# Side-chain replacements in a nanobody directed at desulfoferrodoxin

Target, desulfoferrodoxin: MRSKIAFFRCEVCGNLVELINNGGGELVCCGKPMVKLDPNTFDASTEKHVPAAERKDGKIYVTVGSVEHPMTEEHYIEWIAVVSDDGIERIELSPGNEPKAVFRDRNNVDVYAYCNLHGLWKSSLE

Starting nanobody: QVQLVETGGGLVQPGGSLRLSCTASGFKFFRYGMNWVRQAPGKGLEWLSLISQYSRRTSYADSVKGRFTISRDNAKNTLYLQMNSLQPDDTAVYFCARHDPDAPPGTVEGLDHWGQGTQVTVSS

This is the structural model for those sequences.
């Protein structure tokens, strides 16, 4: 699952989707091709966006990022996800929440955070 | 270059309506909250309204709530302000401005790029 995961966004309406099974077709929303999100490519602060993850007491603790990201209505982390070979666990956040989540421990995970303004960010934890 | 260009200002009688437009270029419009601000003759800047990136949230100053409606069309990179029930004290230069995402919303200090403004005059 980790190597196949893909997220796409409509730049008109803001729809964000995960492509679970890639059949090779083009995703279209609002009359335009959806844009595939490439993690860690936006020109913004990496220390506020790249998820900081650690294993502790049989769980994965994630904070976004090593310097805490804002959580305002206009600029916040919408969700955090942990992706392993056998699945994804996604926790939704709202403005005013802390930019943090706790996940079940899995080996060899990718950790994602999505900023409503600065896009998709990723780190890994063995 | 970030550019914001307002249009639609003019002279209108009390009780009348105007619709302002602001065309954006030089940045990814859909990624930013957008605002309207005005400056009446001899007065400071007054924040009026904001709209979030995908129109999920709007907010208004008490002075215009119920009379003005902010909207946006991300496909056209355009911000709008519908102004109804205009009165002489709505006479001002109206500015379109982009929100600095790291600043608190609903203030003029939190706006990082501004248009040149369009004059609205409400008089008999």
């Amino acid at each position: 699952m980790r190597s196949k995961i893909a997220f796409f966004r409509c730049e008109v309406c803001g729809n964000l989707v995960e492509l679970i099974n890639n059949g090779g077709g083009e995703l279209v929303c609002c009359g335009k091709p959806m844009v595939k999100l490439d993690p860690n490519t936006f020109d913004a602060s990496t220390e506020k966006h790249v998820p900081a993850a650690e294993r502790k007491d049989g769980k994965i603790y994630v904070t976004v990022g090593s310097v805490e990201h804002p959580m305002t209505e206009e600029h916040y982390i919408e969700w955090i996800a942990v992706v392993s070979d056998d699945g994804i666990e996604r926790i939704e956040l709202s403005p005013g929440n802390e930019p943090k989540a706790v996940f079940r421990d899995r080996n060899n995970v990718d950790v994602y955070a999505y900023c409503n303004l600065h896009g998709l960010w990723k780190s890994s934890l063995e | 270059q970030v550019q914001l260009v307002e249009t639609g200002g003019g002279l209108v009688q009390p009780g009348g309506s105007l619709r302002l437009s602001c065309t954006a270029s030089g940045f990814k419009f859909f990624r930013y909250g957008m605002n309207w601000v005005r400056q009446a003759p001899g007065k400071g800047l007054e924040w009026l309204s904001l709209i979030s990136q995908y129109s999920r949230r709007t907010s208004y100053a008490d002075s215009v709530k119920g009379r003005f409606t902010i909207s946006r069309d991300n496909a056209k990179n355009t911000l709008y302000l519908q102004m109804n029930s205009l009165q002489p004290d709505d006479t001002a230069v109206y500015f379109c401005a982009r929100h600095d995402p790291d600043a608190p919303p609903g203030t003029v200090e939190g706006l990082d790029h501004w248009g040149q403004g369009t004059q609205v005059t409400v008089s008999s």

The starting binder meets the target mainly at loops, around target residues Glu11 to Gly14, Phe42, Glu73 to His75 and Leu117. Numbering is sequential along each chain and follows no antibody scheme. All structures, and all judgments of stronger, weaker or unchanged binding, are computed rather than measured. Each round makes replacements in the parent, the best binder so far, and is compared with it.

## Round 1: lysine in place of Arg57

In the Lys57 variant, predicted recognition of the target about equals the parent's. Arg57, in CDR2, forms salt bridges with target Glu73 and Glu74. Lysine keeps the packing and bridge to Glu73 but loses Glu74, suggesting that the latter bridge is dispensable here. The parent stays.

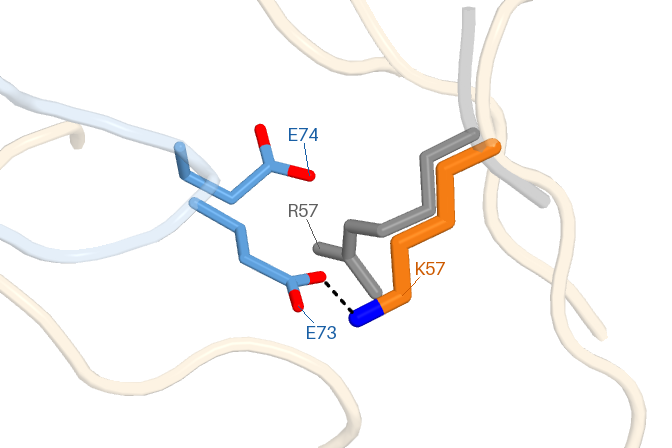
Lysine (orange) in place of binder Arg57 (gray), with target Glu73 and Glu74 (blue). Only one of the repeated predictions is pictured each time, with dashes for its possible hydrogen bonds; the description keeps to bonds found in a majority of the models.

## Round 2: arginine in place of Phe30, lysine in place of Arg57

Arg30 with Lys57 is predicted to make the nanobody bind worse. The parent's Phe30, in CDR1, rests against target Glu11, whereas the variant cannot be placed reliably. Since Lys57 alone is tolerated, Arg30 is the likelier cause, despite a charge opposite to the glutamate's. Neither is kept.

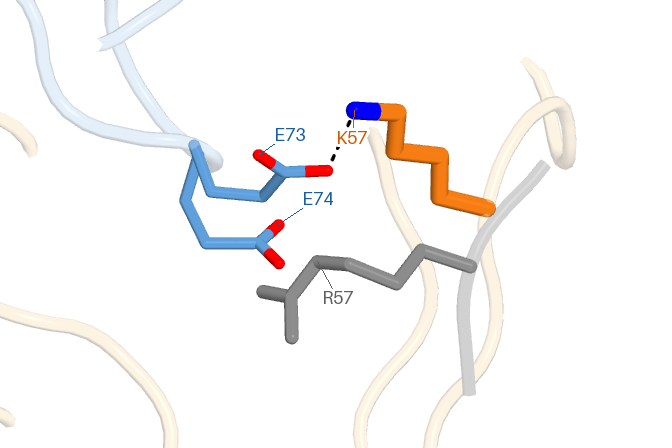
Lysine in place of Arg57, with target Glu73 and Glu74.

## Round 3: valine in place of Phe30, serine in place of Arg31

Per the model, Val30 with Ser31 probably lowers affinity, and the pair is dropped. The original CDR1 residues lie against target Glu11 and Phe42, respectively. Shorter side chains may give up that packing, although the variant's position is too uncertain to tell.

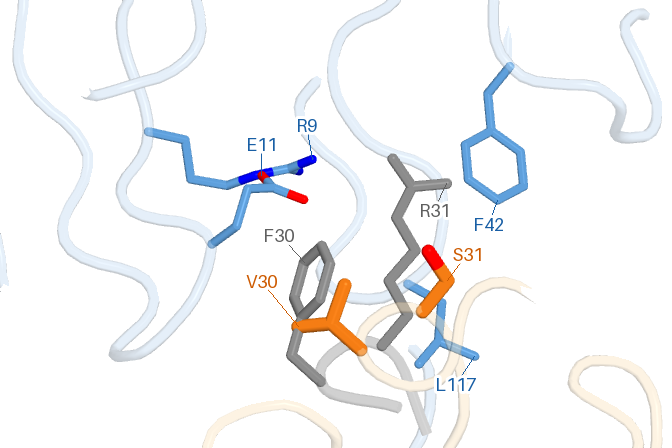
Valine and serine in place of Phe30 and Arg31, with target Glu11 and Phe42.

## Round 4: leucine in place of Tyr32, isoleucine in place of Arg56

With Leu32 and Ile56, computed recognition is poorer than in the parent, which stays. Tyr32 in CDR1 only grazes target Leu117, and Arg56 in CDR2 has no steady partner. The variant yields no dependable pose, and these sparse contacts do not explain the loss.

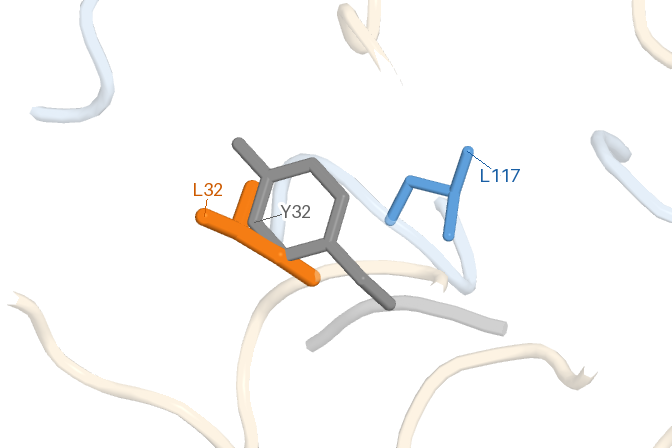
Leucine in place of Tyr32, with target Leu117.

## Round 5: arginine in place of Phe30, glutamine in place of Arg56

Arg30 and Gln56 together weaken modelled binding and are discarded. The ring that lay on target Glu11 is gone, and no clear binding geometry emerges. Both positions also change in earlier unfavorable pairs, so either could be responsible.

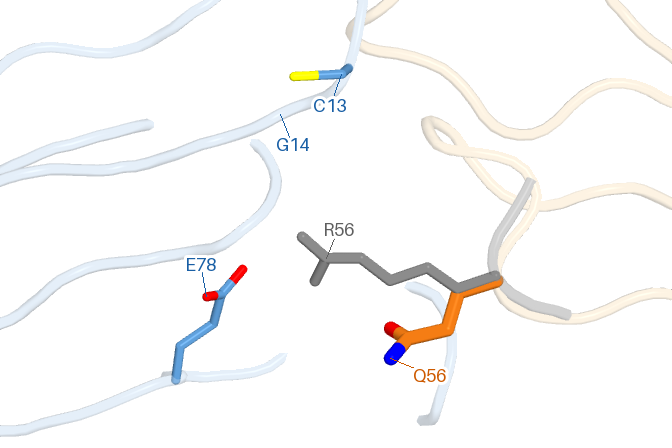
Glutamine in place of Arg56, laid onto the parent's pose, with target Cys13, Gly14 and Glu78.

## Round 6: tyrosine in place of Arg31, phenylalanine in place of Tyr54

The model suggests that Tyr31 with Phe54 leaves affinity about the same. Tyr31 lies on target Phe42 as arginine did. In CDR2, Phe54 retains tyrosine's packing on target Val12, Cys13 and Gly14 and adds Arg9 and Glu11, so the hydroxyl appears unnecessary. Binder Gln53 gains a hydrogen bond to the backbone of target Asn116, while binder Pro101 leaves target Leu117. The parent is retained.

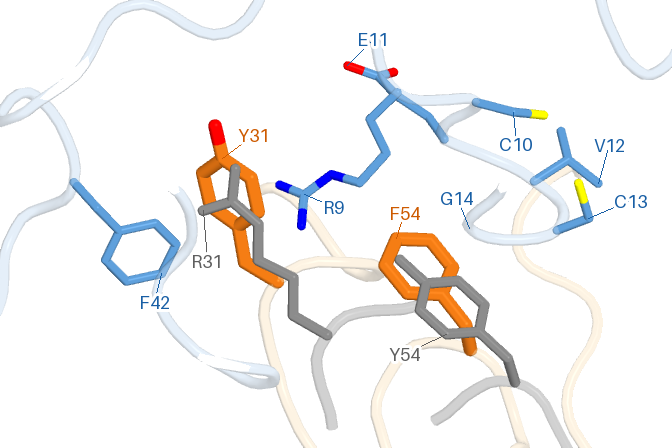
Tyrosine and phenylalanine in place of Arg31 and Tyr54, with target Arg9 to Gly14 and Phe42.

## Round 7: aspartate in place of Tyr54, glutamate in place of Asp102

In the variant carrying Asp54 and Glu102, predicted recognition falls, and the parent stays. The new contacts cannot be assigned. Aspartate would put a charge on the largely nonpolar target patch from Val12 to Gly14, and the longer glutamate could disturb the hydrogen bond from Asp102, in CDR3, to target His75.

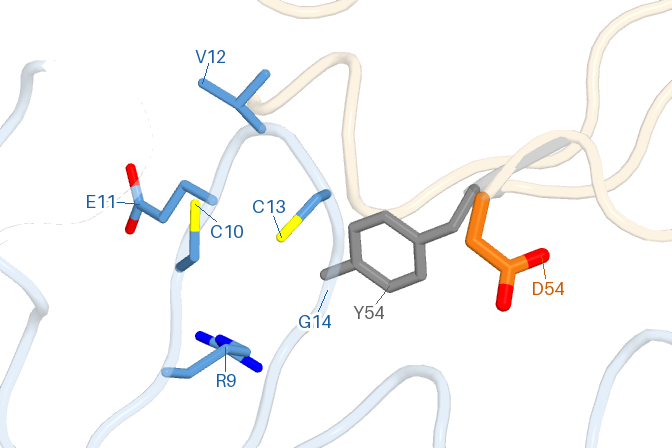
Aspartate in place of Tyr54, laid onto the parent's pose, with target Arg9 to Gly14.

## Round 8: histidine in place of Tyr54, serine in place of Arg57

His54 with Ser57 is expected to make the nanobody bind worse and is not adopted. Histidine offers target Val12 to Gly14 a smaller, more polar ring, and serine cannot form salt bridges with target Glu73 and Glu74. Without a trustworthy pose, both explanations remain inferences.

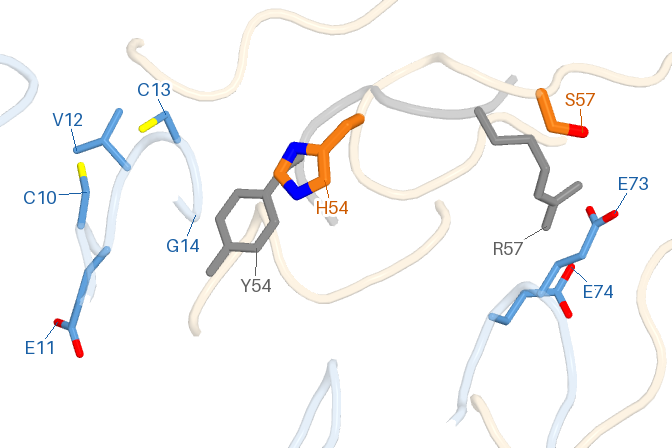
Histidine and serine in place of Tyr54 and Arg57, with target Cys10 to Gly14, Glu73 and Glu74.

## Round 9: isoleucine in place of Phe30, tyrosine in place of Arg57

By computation, Ile30 with Tyr57 probably reduces affinity, so the parent stands. The pair removes both the ring on target Glu11 and the positive charge facing target Glu73 and Glu74. The variant's placement is unresolved, but lost charge pairing would fit this round and the previous one.

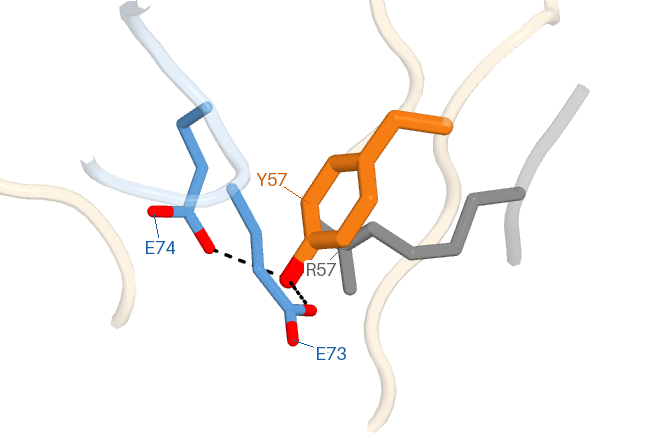
Tyrosine in place of Arg57, with target Glu73 and Glu74.

## Round 10: tyrosine in place of Phe30

In the Tyr30 variant, modelled recognition roughly matches the parent's. The ring still packs against target Glu11 and now hydrogen-bonds to it as well. That bond may only repay the cost of stripping water from the polar groups. Phe30 stays.

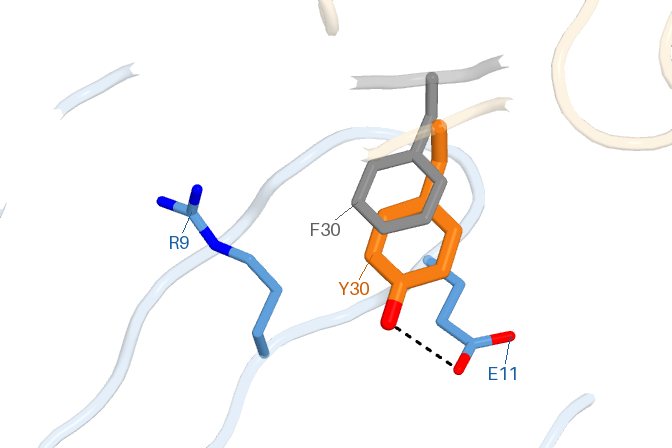
Tyrosine in place of Phe30, with target Arg9 and Glu11.

## Round 11: tyrosine in place of Gly33, tryptophan in place of Tyr54

Tyr33 and Trp54 are predicted to make the nanobody bind better. Gly33, in CDR1, has no steady contact, whereas tyrosine hydrogen-bonds to the backbone of target Glu73 and lies against Glu74. The broad ring of Trp54 keeps target Val12 to Gly14 covered and reaches Arg9 and Glu11. Binder Pro101 loses its backbone hydrogen bond to target His75.

Phe54 reaches the same residues in round 6 without a net gain, which hints at a role for Tyr33, but neither replacement is tested alone. Both pass into the new parent.

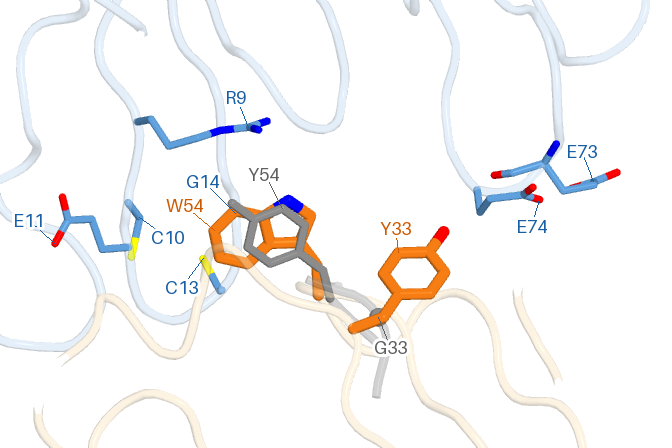
Tyrosine and tryptophan in place of Gly33 and Tyr54, with target Arg9, Glu11, Cys13, Gly14, Glu73 and Glu74.

## Round 12: lysine in place of Phe30, isoleucine in place of Pro101

Per the model, Lys30 with Ile101 probably lowers affinity sharply, and neither is kept. In the parent, Phe30 contacts target Glu11 and Pro101 contacts target Leu117; the variant has no reliable arrangement. Losing proline's rigidity may loosen CDR3, and lysine repeats the positive charge of the unfavorable Arg30 variants.

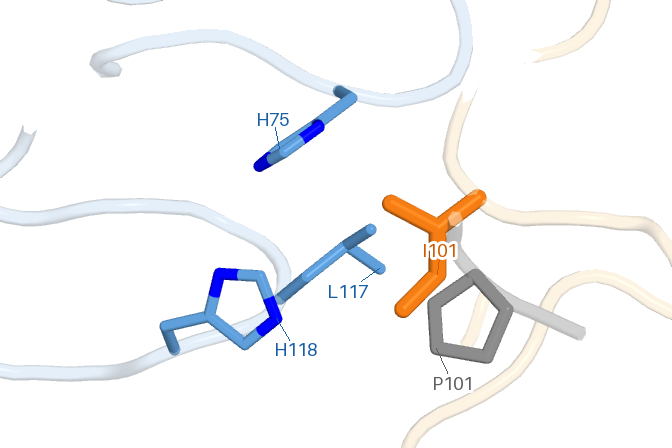
Isoleucine in place of Pro101, with target His75, Leu117 and His118.

## Round 13: lysine in place of Pro104

With Lys104, predicted recognition is about equal to the parent's. Neither residue at this CDR3 position touches the target consistently, which may explain the tolerance. The parent is unchanged.

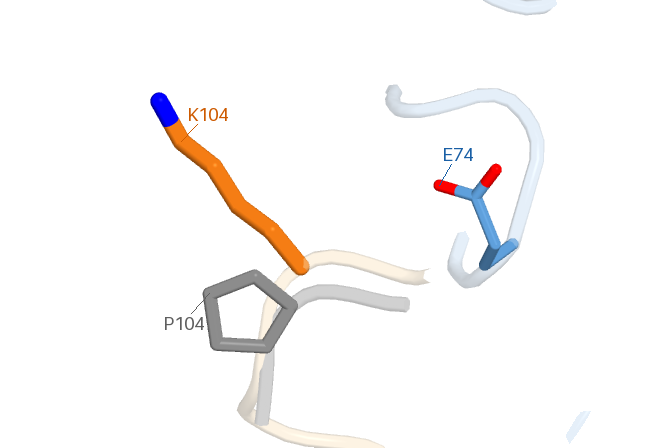
Lysine in place of Pro104, with target Glu74.

## Round 14: glycine in place of Trp54, alanine in place of Gly110

Gly54 and Ala110 make computed binding far worse and are rejected. Glycine removes the ring that spans target Arg9 and Glu11 to Gly14, and the variant cannot be positioned with confidence. This lost packing is the likelier cause, since Gly110 has no steady target contact, although alanine could alter the shape of CDR3.

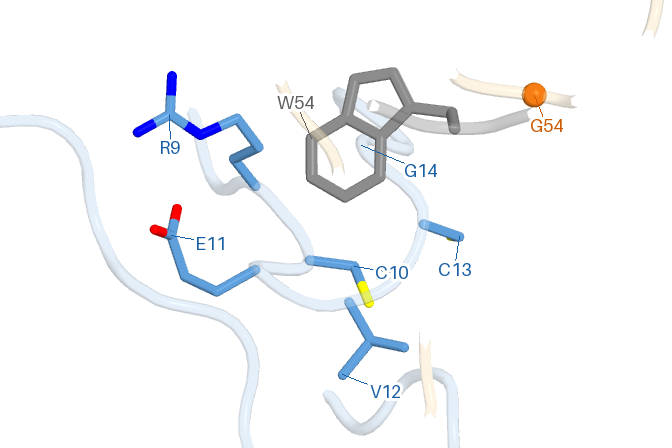
Glycine in place of Trp54, with target Arg9 to Gly14.

## Round 15: asparagine in place of Phe30, glycine in place of Arg31

The model indicates that Asn30 with Gly31 probably boosts affinity. Where phenylalanine packed against target Glu11, the asparagine amide suits hydrogen bonding, and Asn30 engages both its backbone and side chain. Gly31 gives up arginine's contact with target Phe42 and only brushes Leu117. Binder Lys28 now lies on target Phe42 and forms a salt bridge with Glu11, though it also nears the like charge of target Arg9. Binder Ala75 loses contact with target Val12.

The smaller residues may let CDR1 settle differently, but size alone seems insufficient, given round 3. The pair is carried forward, with its separate contributions unknown.

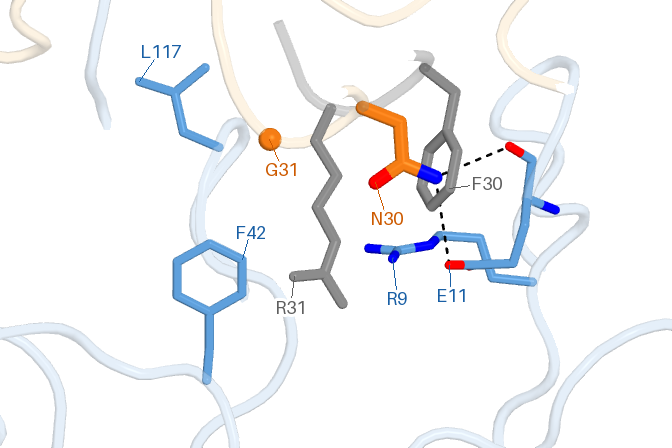
Asparagine and glycine in place of Phe30 and Arg31, with target Arg9, Glu11, Phe42 and Leu117.

## Round 16: asparagine in place of Gln53

In the Asn53 variant, predicted recognition is greatly improved over the parent. Gln53, in CDR2, initially hydrogen-bonds to the target backbone at Glu74, but in this parent does so at Asn116. Asparagine, one methylene shorter, keeps the Asn116 bond and adds packing on target Leu117. Binder Arg57 also regains the salt bridge to target Glu73 seen at the start. The shorter amide may allow CDR2 to sit more snugly, and it is kept.

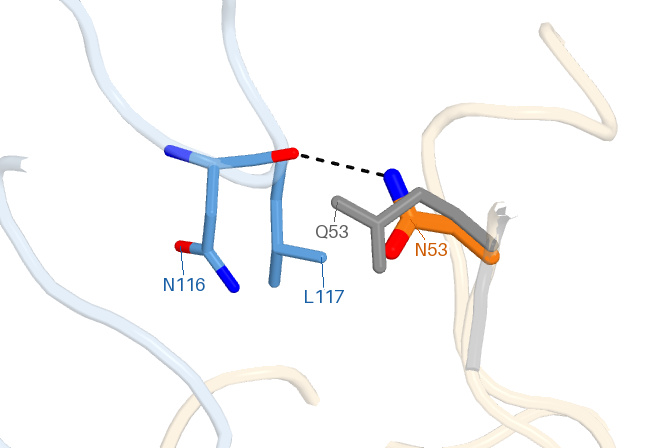
Asparagine in place of Gln53, with target Asn116 and Leu117.

## The resulting design

The best design overall carries Asn30, Gly31, Tyr33, Asn53 and Trp54. It is predicted to bind far better than the starting nanobody, with a confidently modelled interface.

Final sequence: QVQLVETGGGLVQPGGSLRLSCTASGFKFNGYYMNWVRQAPGKGLEWLSLISNWSRRTSYADSVKGRFTISRDNAKNTLYLQMNSLQPDDTAVYFCARHDPDAPPGTVEGLDHWGQGTQVTVSS

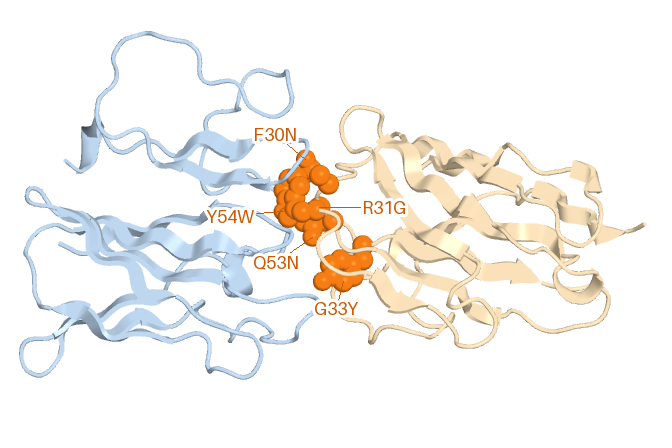
The whole final complex, with the target pale blue, the binder pale orange and the side chains that differ from the start as orange spheres.

## What the predictions favor against this target

The predictions favor a large aromatic ring at binder position 54, covering target Arg9 and Glu11 to Gly14, together with tyrosine at 33 against target Glu73, Glu74 and Leu117. They also favor short amides that reach the target backbone. Binder Asn53, at target Asn116, is the only gain isolated by a single replacement. Binder Asn30 engages target Glu11 when paired with Gly31, with binder Lys28 supplying a salt bridge and covering target Phe42.

A positive side chain at binder position 57 suits target Glu73 and Glu74, with lysine about as good as arginine in the starting design. In CDR3, Pro101 rests on target His75, Leu117 and His118, Asp102 hydrogen-bonds to target His75, and Pro105 lies on target Glu74. Binder Arg56 and framework Asn74 hydrogen-bond to the target backbone at Cys13 and Val12, respectively.

The predictions argue against glycine, aspartate or histidine at binder position 54, positive or branched aliphatic residues at 30, loss of the charge at 57, and replacement of Arg56 or Pro101. These cautions come from paired replacements, so the cost of each alone remains uncertain.